The target is a UrcA family protein from Burkholderiales.

Target sequence: MEAVSVQYMKIKSGLVWAGLWWALVPHANAVIGPYPTIRVKELPDPLRSVWVELKPEMTPMSHCAVAFDSHTDGEKMLIRCSIHIKMSAEGERRAMRYCEEKRAEKNIKAPCRLVQE

Starting nanobody, numbered sequentially rather than by an antibody scheme: QVQLQESGGGLVQAGGSLRLSCAASGSIFSILLMGWYRQAPGKEREFVATITSGGRINYADSVKGRFTISRDNAKNTVYLQMNSLKPEDTAVYYCAVLGRPPRSSDLAELYWGQGTQVTVSS

Modelled complex:
């Protein structure tokens, strides 16, 4: 039951405890959770500043996914956000899907990751 | 497709002023944020100033008091008034827009302009 509705499952930095959970977390398609994450402070400055400035206009159901192969070349960076979504798990899935679709189009090698505070 | 065209860059002596403009065109349903970033050769592209659709403004510490961002919502245009320019302000200045494309009620996407060169001579 919960597994189907929890596309949100994940491997993450929360893995300090998740070392116990990692075996159960698939990372197959970008649209199936749990999703990999990245902390806001680890983002290239352009992506971090966009997220910080957008955050007050987001809801708890809104999510952003990022991918980048460079900290200096904007053409090698992307951010996709899902906003105006009524369910957090759907928001995460859509942000990841949008990001992975664009990442493929731009030939960015690093995978998309959900932004976490 | 969204296109951003920066203008207003150039060569100016230290202490001088320039006004940058960036017009967004193409299919955008709503603009959430507009801003300016800059990149000097060999350096990371850095935040300069942003303005949200609600009018909230932020500046990098290095430009506070010297630069002013504004926007004209009717023209989908953002401006950067740069006063008291210093040689360290020399960079390519990029317009950035975070907006929602057509046919997507929930996607917000970041768009970049091609950049305009600002050179401040001592």
């Amino acid at each position: 039951m919960e597994a189907v509705s929890v596309q949100y499952m994940k491997i993450k930095s929360g893995l300090v405890w998740a070392g116990l959970w990692w075996a159960l977390v698939p990372h197959a398609n970008a649209v199936i959770g749990p999703y990999p994450t990245i902390r806001v402070k680890e983002l290239p400055d352009p992506l971090r500043s966009v997220w910080v400035e957008l955050k007050p206009e987001m809801t708890p159901m809104s999510h952003c996914a990022v991918a980048f192969d460079s900290h200096t070349d904007g053409e090698k960076m992307l951010i996709r956000c899902s906003i105006h979504i009524k369910m957090s798990a759907e928001g995460e899935r859509r942000a990841m899907r949008y990001c992975e679709e664009k990442r493929a189009e731009k030939n960015i090698k690093a995978p998309c990751r959900l932004v976490q505070e | 497709q969204v296109q951003l065209q920066e203008s207003g860059g150039g060569l100016v002596q230290a202490g001088g002023s320039l006004r940058l403009s960036c017009a967004a065109s193409g299919s955008i349903f709503s603009i959430l944020l507009m801003g300016w970033y800059r990149q000097a050769p060999g350096k990371e592209r850095e935040f300069v100033a942003t303005i949200t659709s609600g009018g909230r403004i932020n500046y990098a510490d290095s430009v506070k008091g010297r630069f002013t961002i504004s926007r004209d919502n009717a023209k989908n245009t953002v401006y950067l008034q740069m006063n008291s320019l210093k040689p360290e302000d020399t960079a390519v200045y990029y317009c950035a827009v975070l907006g929602r494309p057509p046919r997507s009620s929930d996607l917000a996407e970041l768009y970049w302009g091609q950049g305009t060169q600002v050179t401040v001579s001592s």

Every structure and binding outcome here is a computed prediction, and none comes from an experiment.

The first step tries G54S+N58Q+R100K, and predicted affinity stays about the same. In the binder's CDR2, S54 gains a hydrogen bond to target E57, while Q58 loses the one N58 makes to target E53. In CDR3, K100 rests against target I83, which the arginine only grazes. Gains and losses may cancel, and the starting design remains the running best.

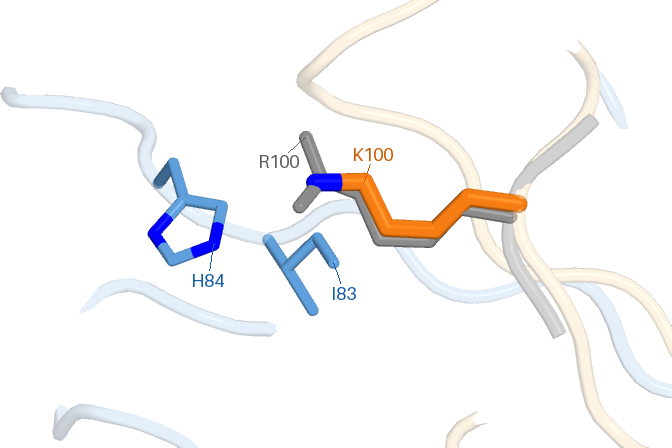
R100K beside target I83 and H84, with the old side chain in gray, the new one in orange and target residues in blue. Throughout, dashed lines are the polar contacts of just the one model drawn; the text follows the consensus of the predictions, so the two can differ.

D106L is predicted to be harmless, but no improvement. The binder's aspartate forms a salt bridge with target R94 and hydrogen bonds to target S82 and Y98. Leucine gives these up and lies against target H84, I85 and R94, keeping the backbone hydrogen bond to target I83. Nonpolar contact seems able to stand in for the polar network here.

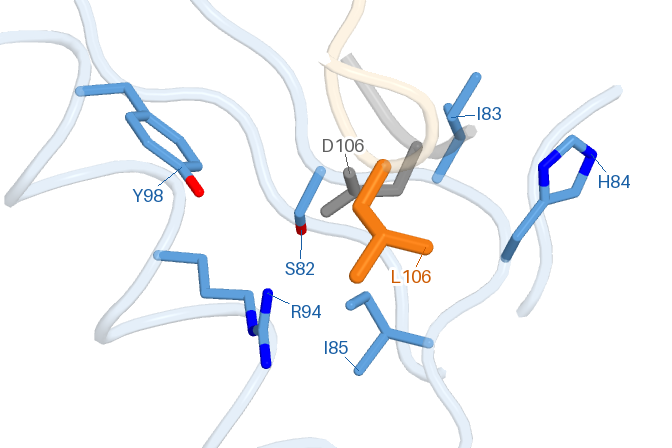
D106L among target S82, I83, H84, I85, R94 and Y98.

With R100K+L107N, predicted affinity hardly moves. Binder L107 lies against target R80 and Y98; asparagine keeps the tyrosine contact and hydrogen-bonds to the arginine. Binder K100 makes a hydrogen bond to target H84, while binder D106 loses its bond to target S82.

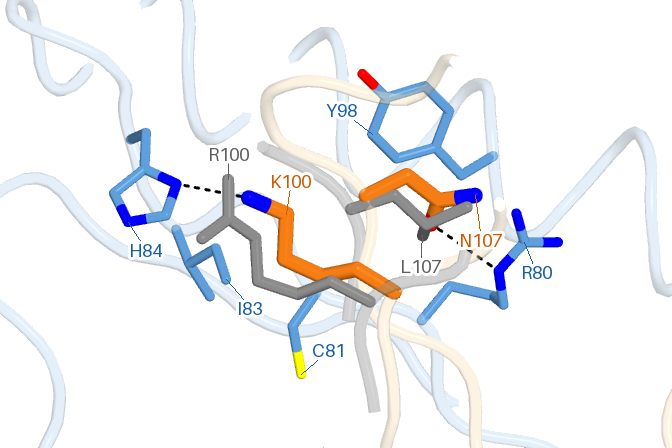
L107N and R100K with target R80, I83, H84 and Y98.

L33I+R100F+L107F gives a predicted binder on a par with the start. Each new side chain touches more of the target: I33 adds target L54, F100 settles against target I83 and H84, and F107 extends to target C81 and S82. Binder D106 loses some of its hold on target S82 and Y98, which may offset the added surface.

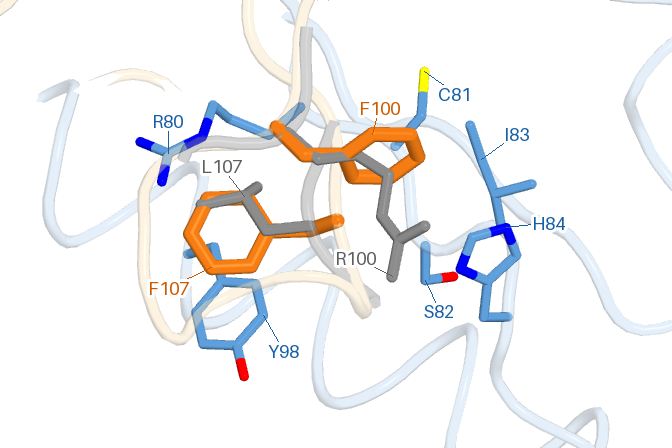
L107F and R100F with target R80, C81, S82, I83, H84 and Y98.

Next comes L98Y+R100L+L107W, which leaves predicted affinity essentially unchanged. The binder's new Y98 keeps the leucine's contacts with target V50 and L54, reaches target I79 and hydrogen-bonds to the backbone of target C81. Binder W107 finds no new partners, L100 has no lasting contact, and D106 loses its hydrogen bonds to target S82 and Y98. The starting design is still the running best.

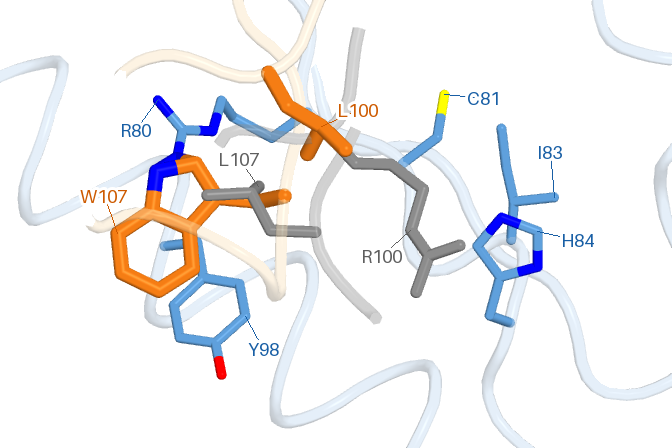
L107W and R100L with target R80, I83, H84 and Y98.

With L32N+G54A+L110G, predicted affinity falls sharply. The variant cannot be placed reliably on the target, so only the old contacts offer clues. Binder L32 just brushes the target and G54 makes no regular contact, whereas L110 sits against target V50 and I79. Stripping that hydrophobic side chain is the likeliest cause, though this step does not isolate it.

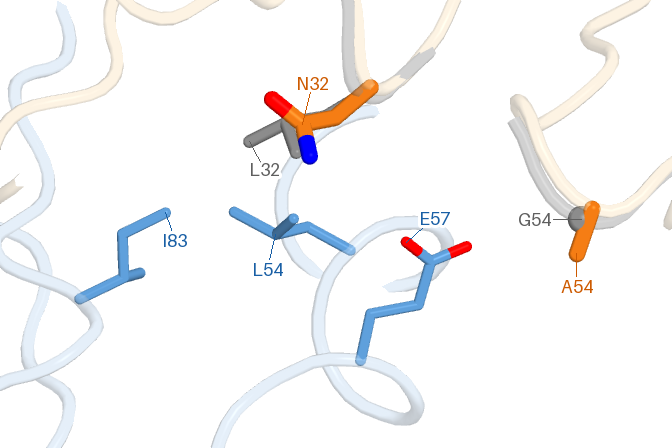
L32N and G54A, laid onto the earlier design's pose, near target L54, E57 and I83.

L32Y+P102S+A108F makes a better predicted binder and becomes the running best. In CDR1, Y32 lies across target L54 and E57 and hydrogen-bonds to the backbone of target E53. In CDR3, F108 keeps the backbone pairing with target C81 and adds a ring between L54 on the target's helix and I83 just beyond its strand. Binder 102 has no stable contact as proline or serine. The aromatics plausibly cover underused hydrophobic surface, but the three mutations share the credit and all go forward.

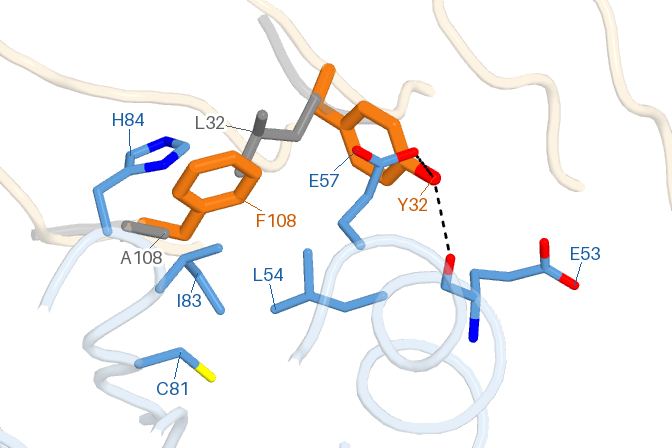
A108F and L32Y with target E53, L54, E57, C81 and I83.

L98F is predicted to be helpful and joins the running best. This CDR3 side chain still meets target V50 and L54 and now reaches target C81, while binder F108 gives up its contact with target L54. The larger nonpolar ring probably fills the space between the target's helix and strand more completely. The earlier tyrosine here brings no net gain, but it carries a hydroxyl and comes with other mutations in a different background.

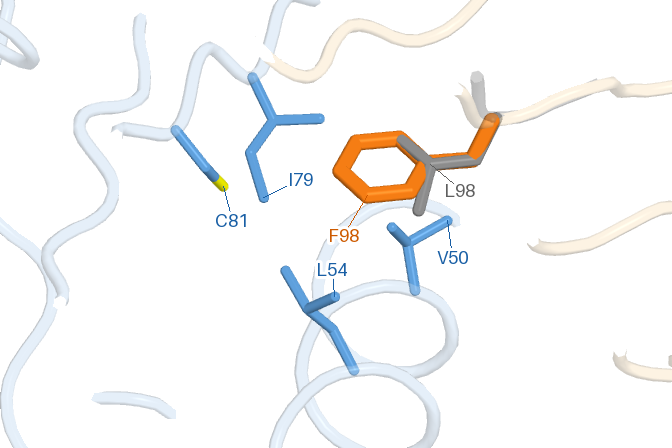
L98F with target V50, L54, I79 and C81.

R56Q is predicted to be very harmful. The CDR2 arginine holds target E53 through both a salt bridge and a hydrogen bond to its backbone, and the shorter, neutral glutamine scarcely reaches it. Contacts also shift elsewhere, including in the binder's framework. Since the mutation comes alone, the loss belongs to this position, and the missing grip on target E53 is the likely explanation.

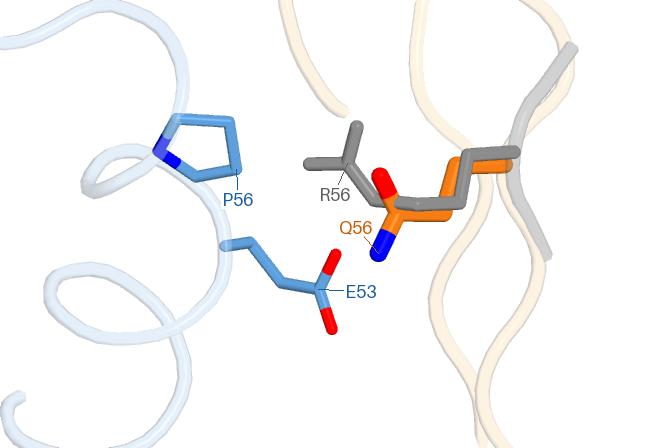
R56Q beside target E53 and P56.

F108Y makes little difference to predicted affinity, and the running best stays as it is. The binder's ring remains against target I83 and H84, its backbone still pairs with target C81, and the new hydroxyl hydrogen-bonds to target H84. That bond may only repay the cost of taking the hydroxyl out of water.

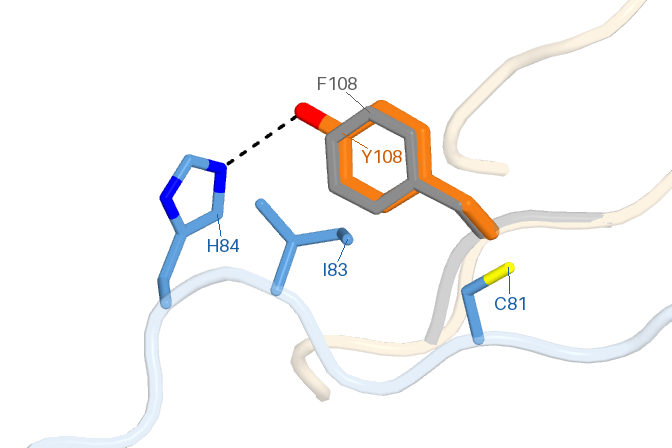
F108Y with target C81, I83 and H84.

With Y32F+F108Y, predicted affinity rises, and both mutations enter the running best. Binder F32 loses the hydrogen bond to the backbone of target E53 and instead lays its ring along target E53, L54 and E57. Binder Y108 again bonds to target H84. Because F108Y alone is neutral, the gain points to Y32F, at least with Y108 present. Despite its glutamates, this patch may suit a plain ring, since their aliphatic stems and the leucine offer nonpolar surface.

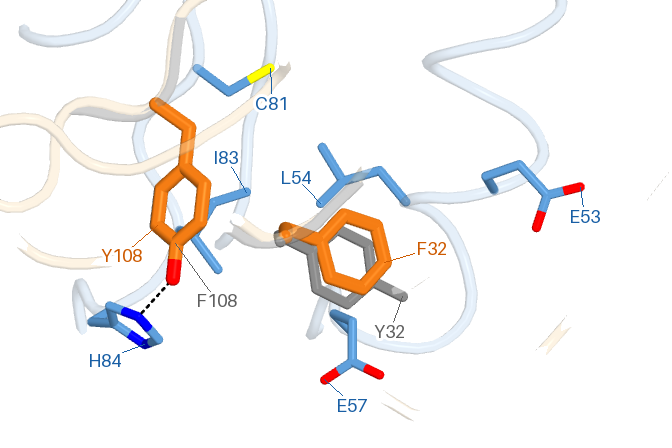
F108Y and Y32F with target E53, L54, E57, I83 and H84.

F32Y+L110R yields a much poorer predicted binder. Binder Y32 now hydrogen-bonds to target E57, and R110 occupies the leucine's place against target V50 and I79. The reversion alone would recreate the F108Y variant already tried, so it probably explains only part of so large a drop. The rest likely comes from putting a charge against hydrophobic side chains with no salt bridge to compensate.

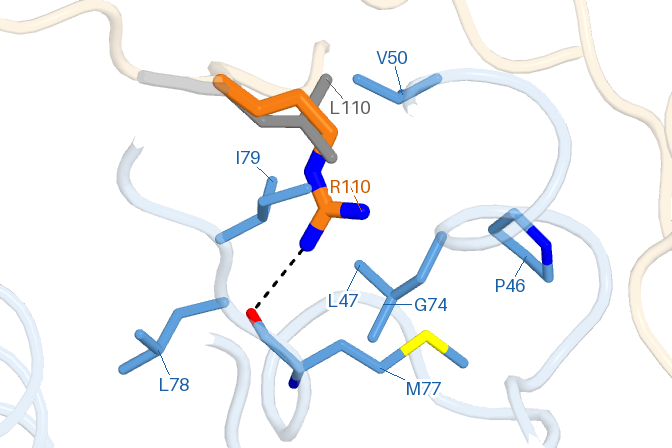
L110R among target P46, L47, V50, M77 and I79.

With R56K+R100G, predicted affinity falls. Binder K56 preserves the salt bridge to target E53 but loses the hydrogen bond to its backbone, and G100 gives up only a glancing contact with target H84. Earlier variants tolerate changes at binder 100, so the inference is that charge alone does not replace arginine at 56. Glycine could also loosen CDR3, however.

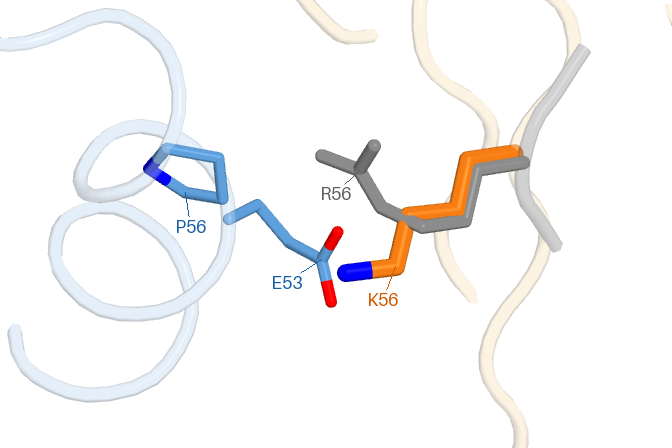
R56K beside target E53 and P56.

R100N+Y108L+L110V makes a far poorer predicted binder. Binder L108 touches target L54 and I83 and keeps its backbone pairing, but cannot hydrogen-bond to target H84. The shorter V110 reaches target I79 but no longer V50, and binder N100 has no persistent partner. Binder D106 also loses its bonds to target Y98 and the I83 backbone. A less complete fit at 108 and 110 may unsettle CDR3, though their effects cannot be separated.

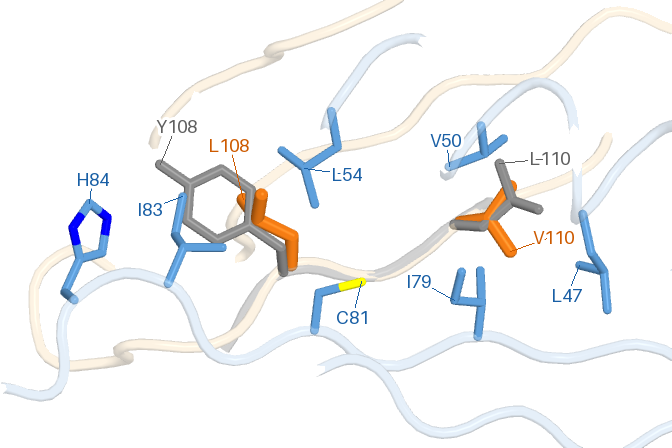
Y108L and L110V with target V50, L54, I79, C81, I83 and H84.

R56G+D106E is predicted to be harmful. Binder G56 no longer engages target E53, although binder T52 now touches it. The longer E106 keeps the salt bridge with target R94 but loses the hydrogen bonds to target S82 and Y98 and the backbone pairing with target I83. Either mutation could contribute, and the contacts do not clearly explain why the pair costs less than R56Q alone.

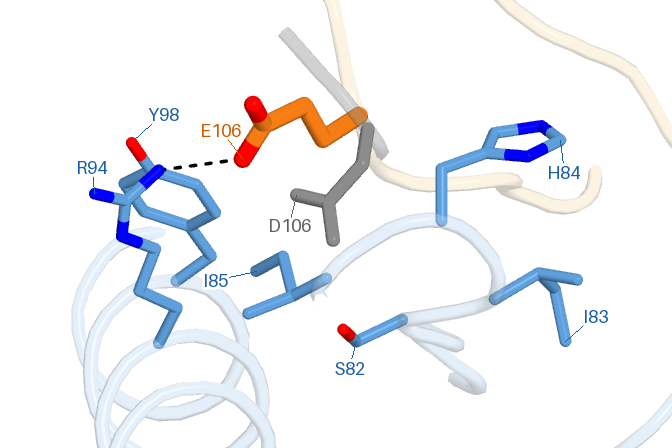
D106E among target S82, I83, I85, R94 and Y98.

F32N gives a poorer predicted binder. Asparagine hydrogen-bonds to target E57 but abandons the ring's broad contact with target E53, L54 and E57. Binder D106 also loses its backbone bond to target I83. Taken with the leucine and tyrosine variants, this suggests that covering the surface matters more at binder 32 than making a hydrogen bond.

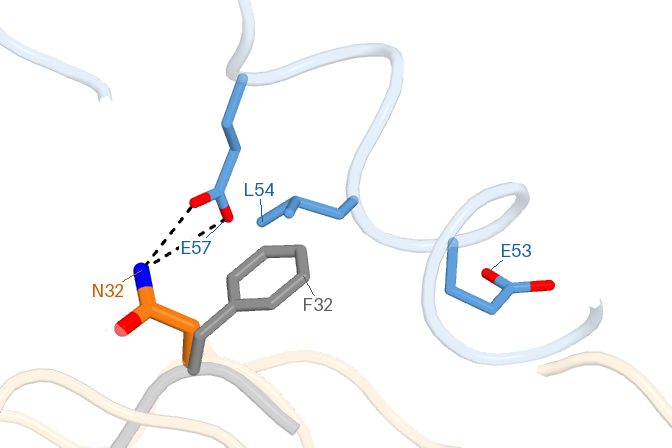
F32N beside target E53, L54 and E57.

With Y108Q+E109S, predicted affinity falls. Binder Q108 only skims the target, losing the contact with target I83, the bond to H84 and the backbone pairing with C81. Binder S109 trades a salt bridge with target R80 for a hydrogen bond, and binder D106 loses its backbone bond to target I83. Together the mutations appear to loosen CDR3 from the edge of the target's strand, and neither is kept.

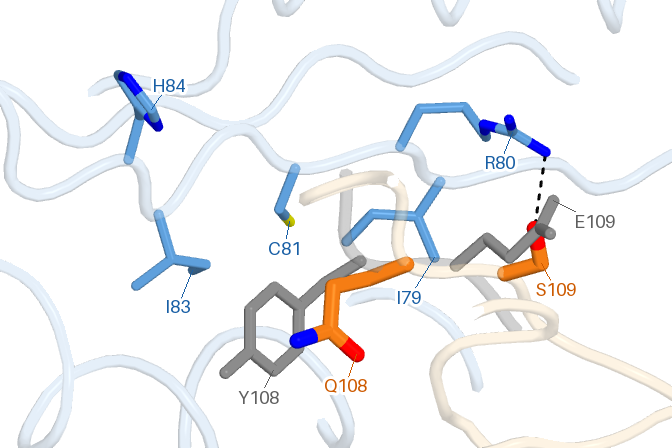
Y108Q and E109S with target I79, R80, C81, I83 and H84.

The overall best comes from the Y32F+F108Y step. It differs from the start by L32F+L98F+P102S+A108Y and is a far better predicted binder, with a confidently modelled interface.

Final sequence: QVQLQESGGGLVQAGGSLRLSCAASGSIFSIFLMGWYRQAPGKEREFVATITSGGRINYADSVKGRFTISRDNAKNTVYLQMNSLKPEDTAVYYCAVFGRPSRSSDLYELYWGQGTQVTVSS

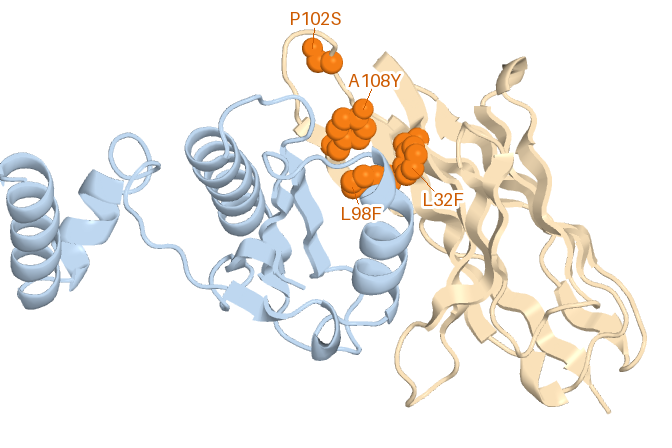
The final complex, with the target in pale blue, the binder in pale orange and the side chains that differ from the start as orange spheres.

Against this target, the predictions favor nonpolar cover of the helix and its neighboring strand: phenylalanine at binder 32 over target E53, L54 and E57, phenylalanine at binder 98 against target V50, L54 and C81, and leucine at binder 110 against target V50 and I79. Binder 108 does best with a ring, phenylalanine or tyrosine, beside target I83. The clearest polar requirement is arginine at binder 56, holding both the side chain and the backbone of target E53.

The favored designs also keep the backbone bonds from binder 106 and 108 to target I83 and C81, and the salt bridge from binder E109 to target R80. Binder 100 and 107 accept varied side chains, and 106 accepts leucine as well as aspartate. The framework contacts around target P46, S49 and T72 are untested. What to avoid, with the caution that several of these mutations appear only in combination, is replacing binder R56, shrinking or charging 110, putting a polar amide at 32, or removing the ring at 108.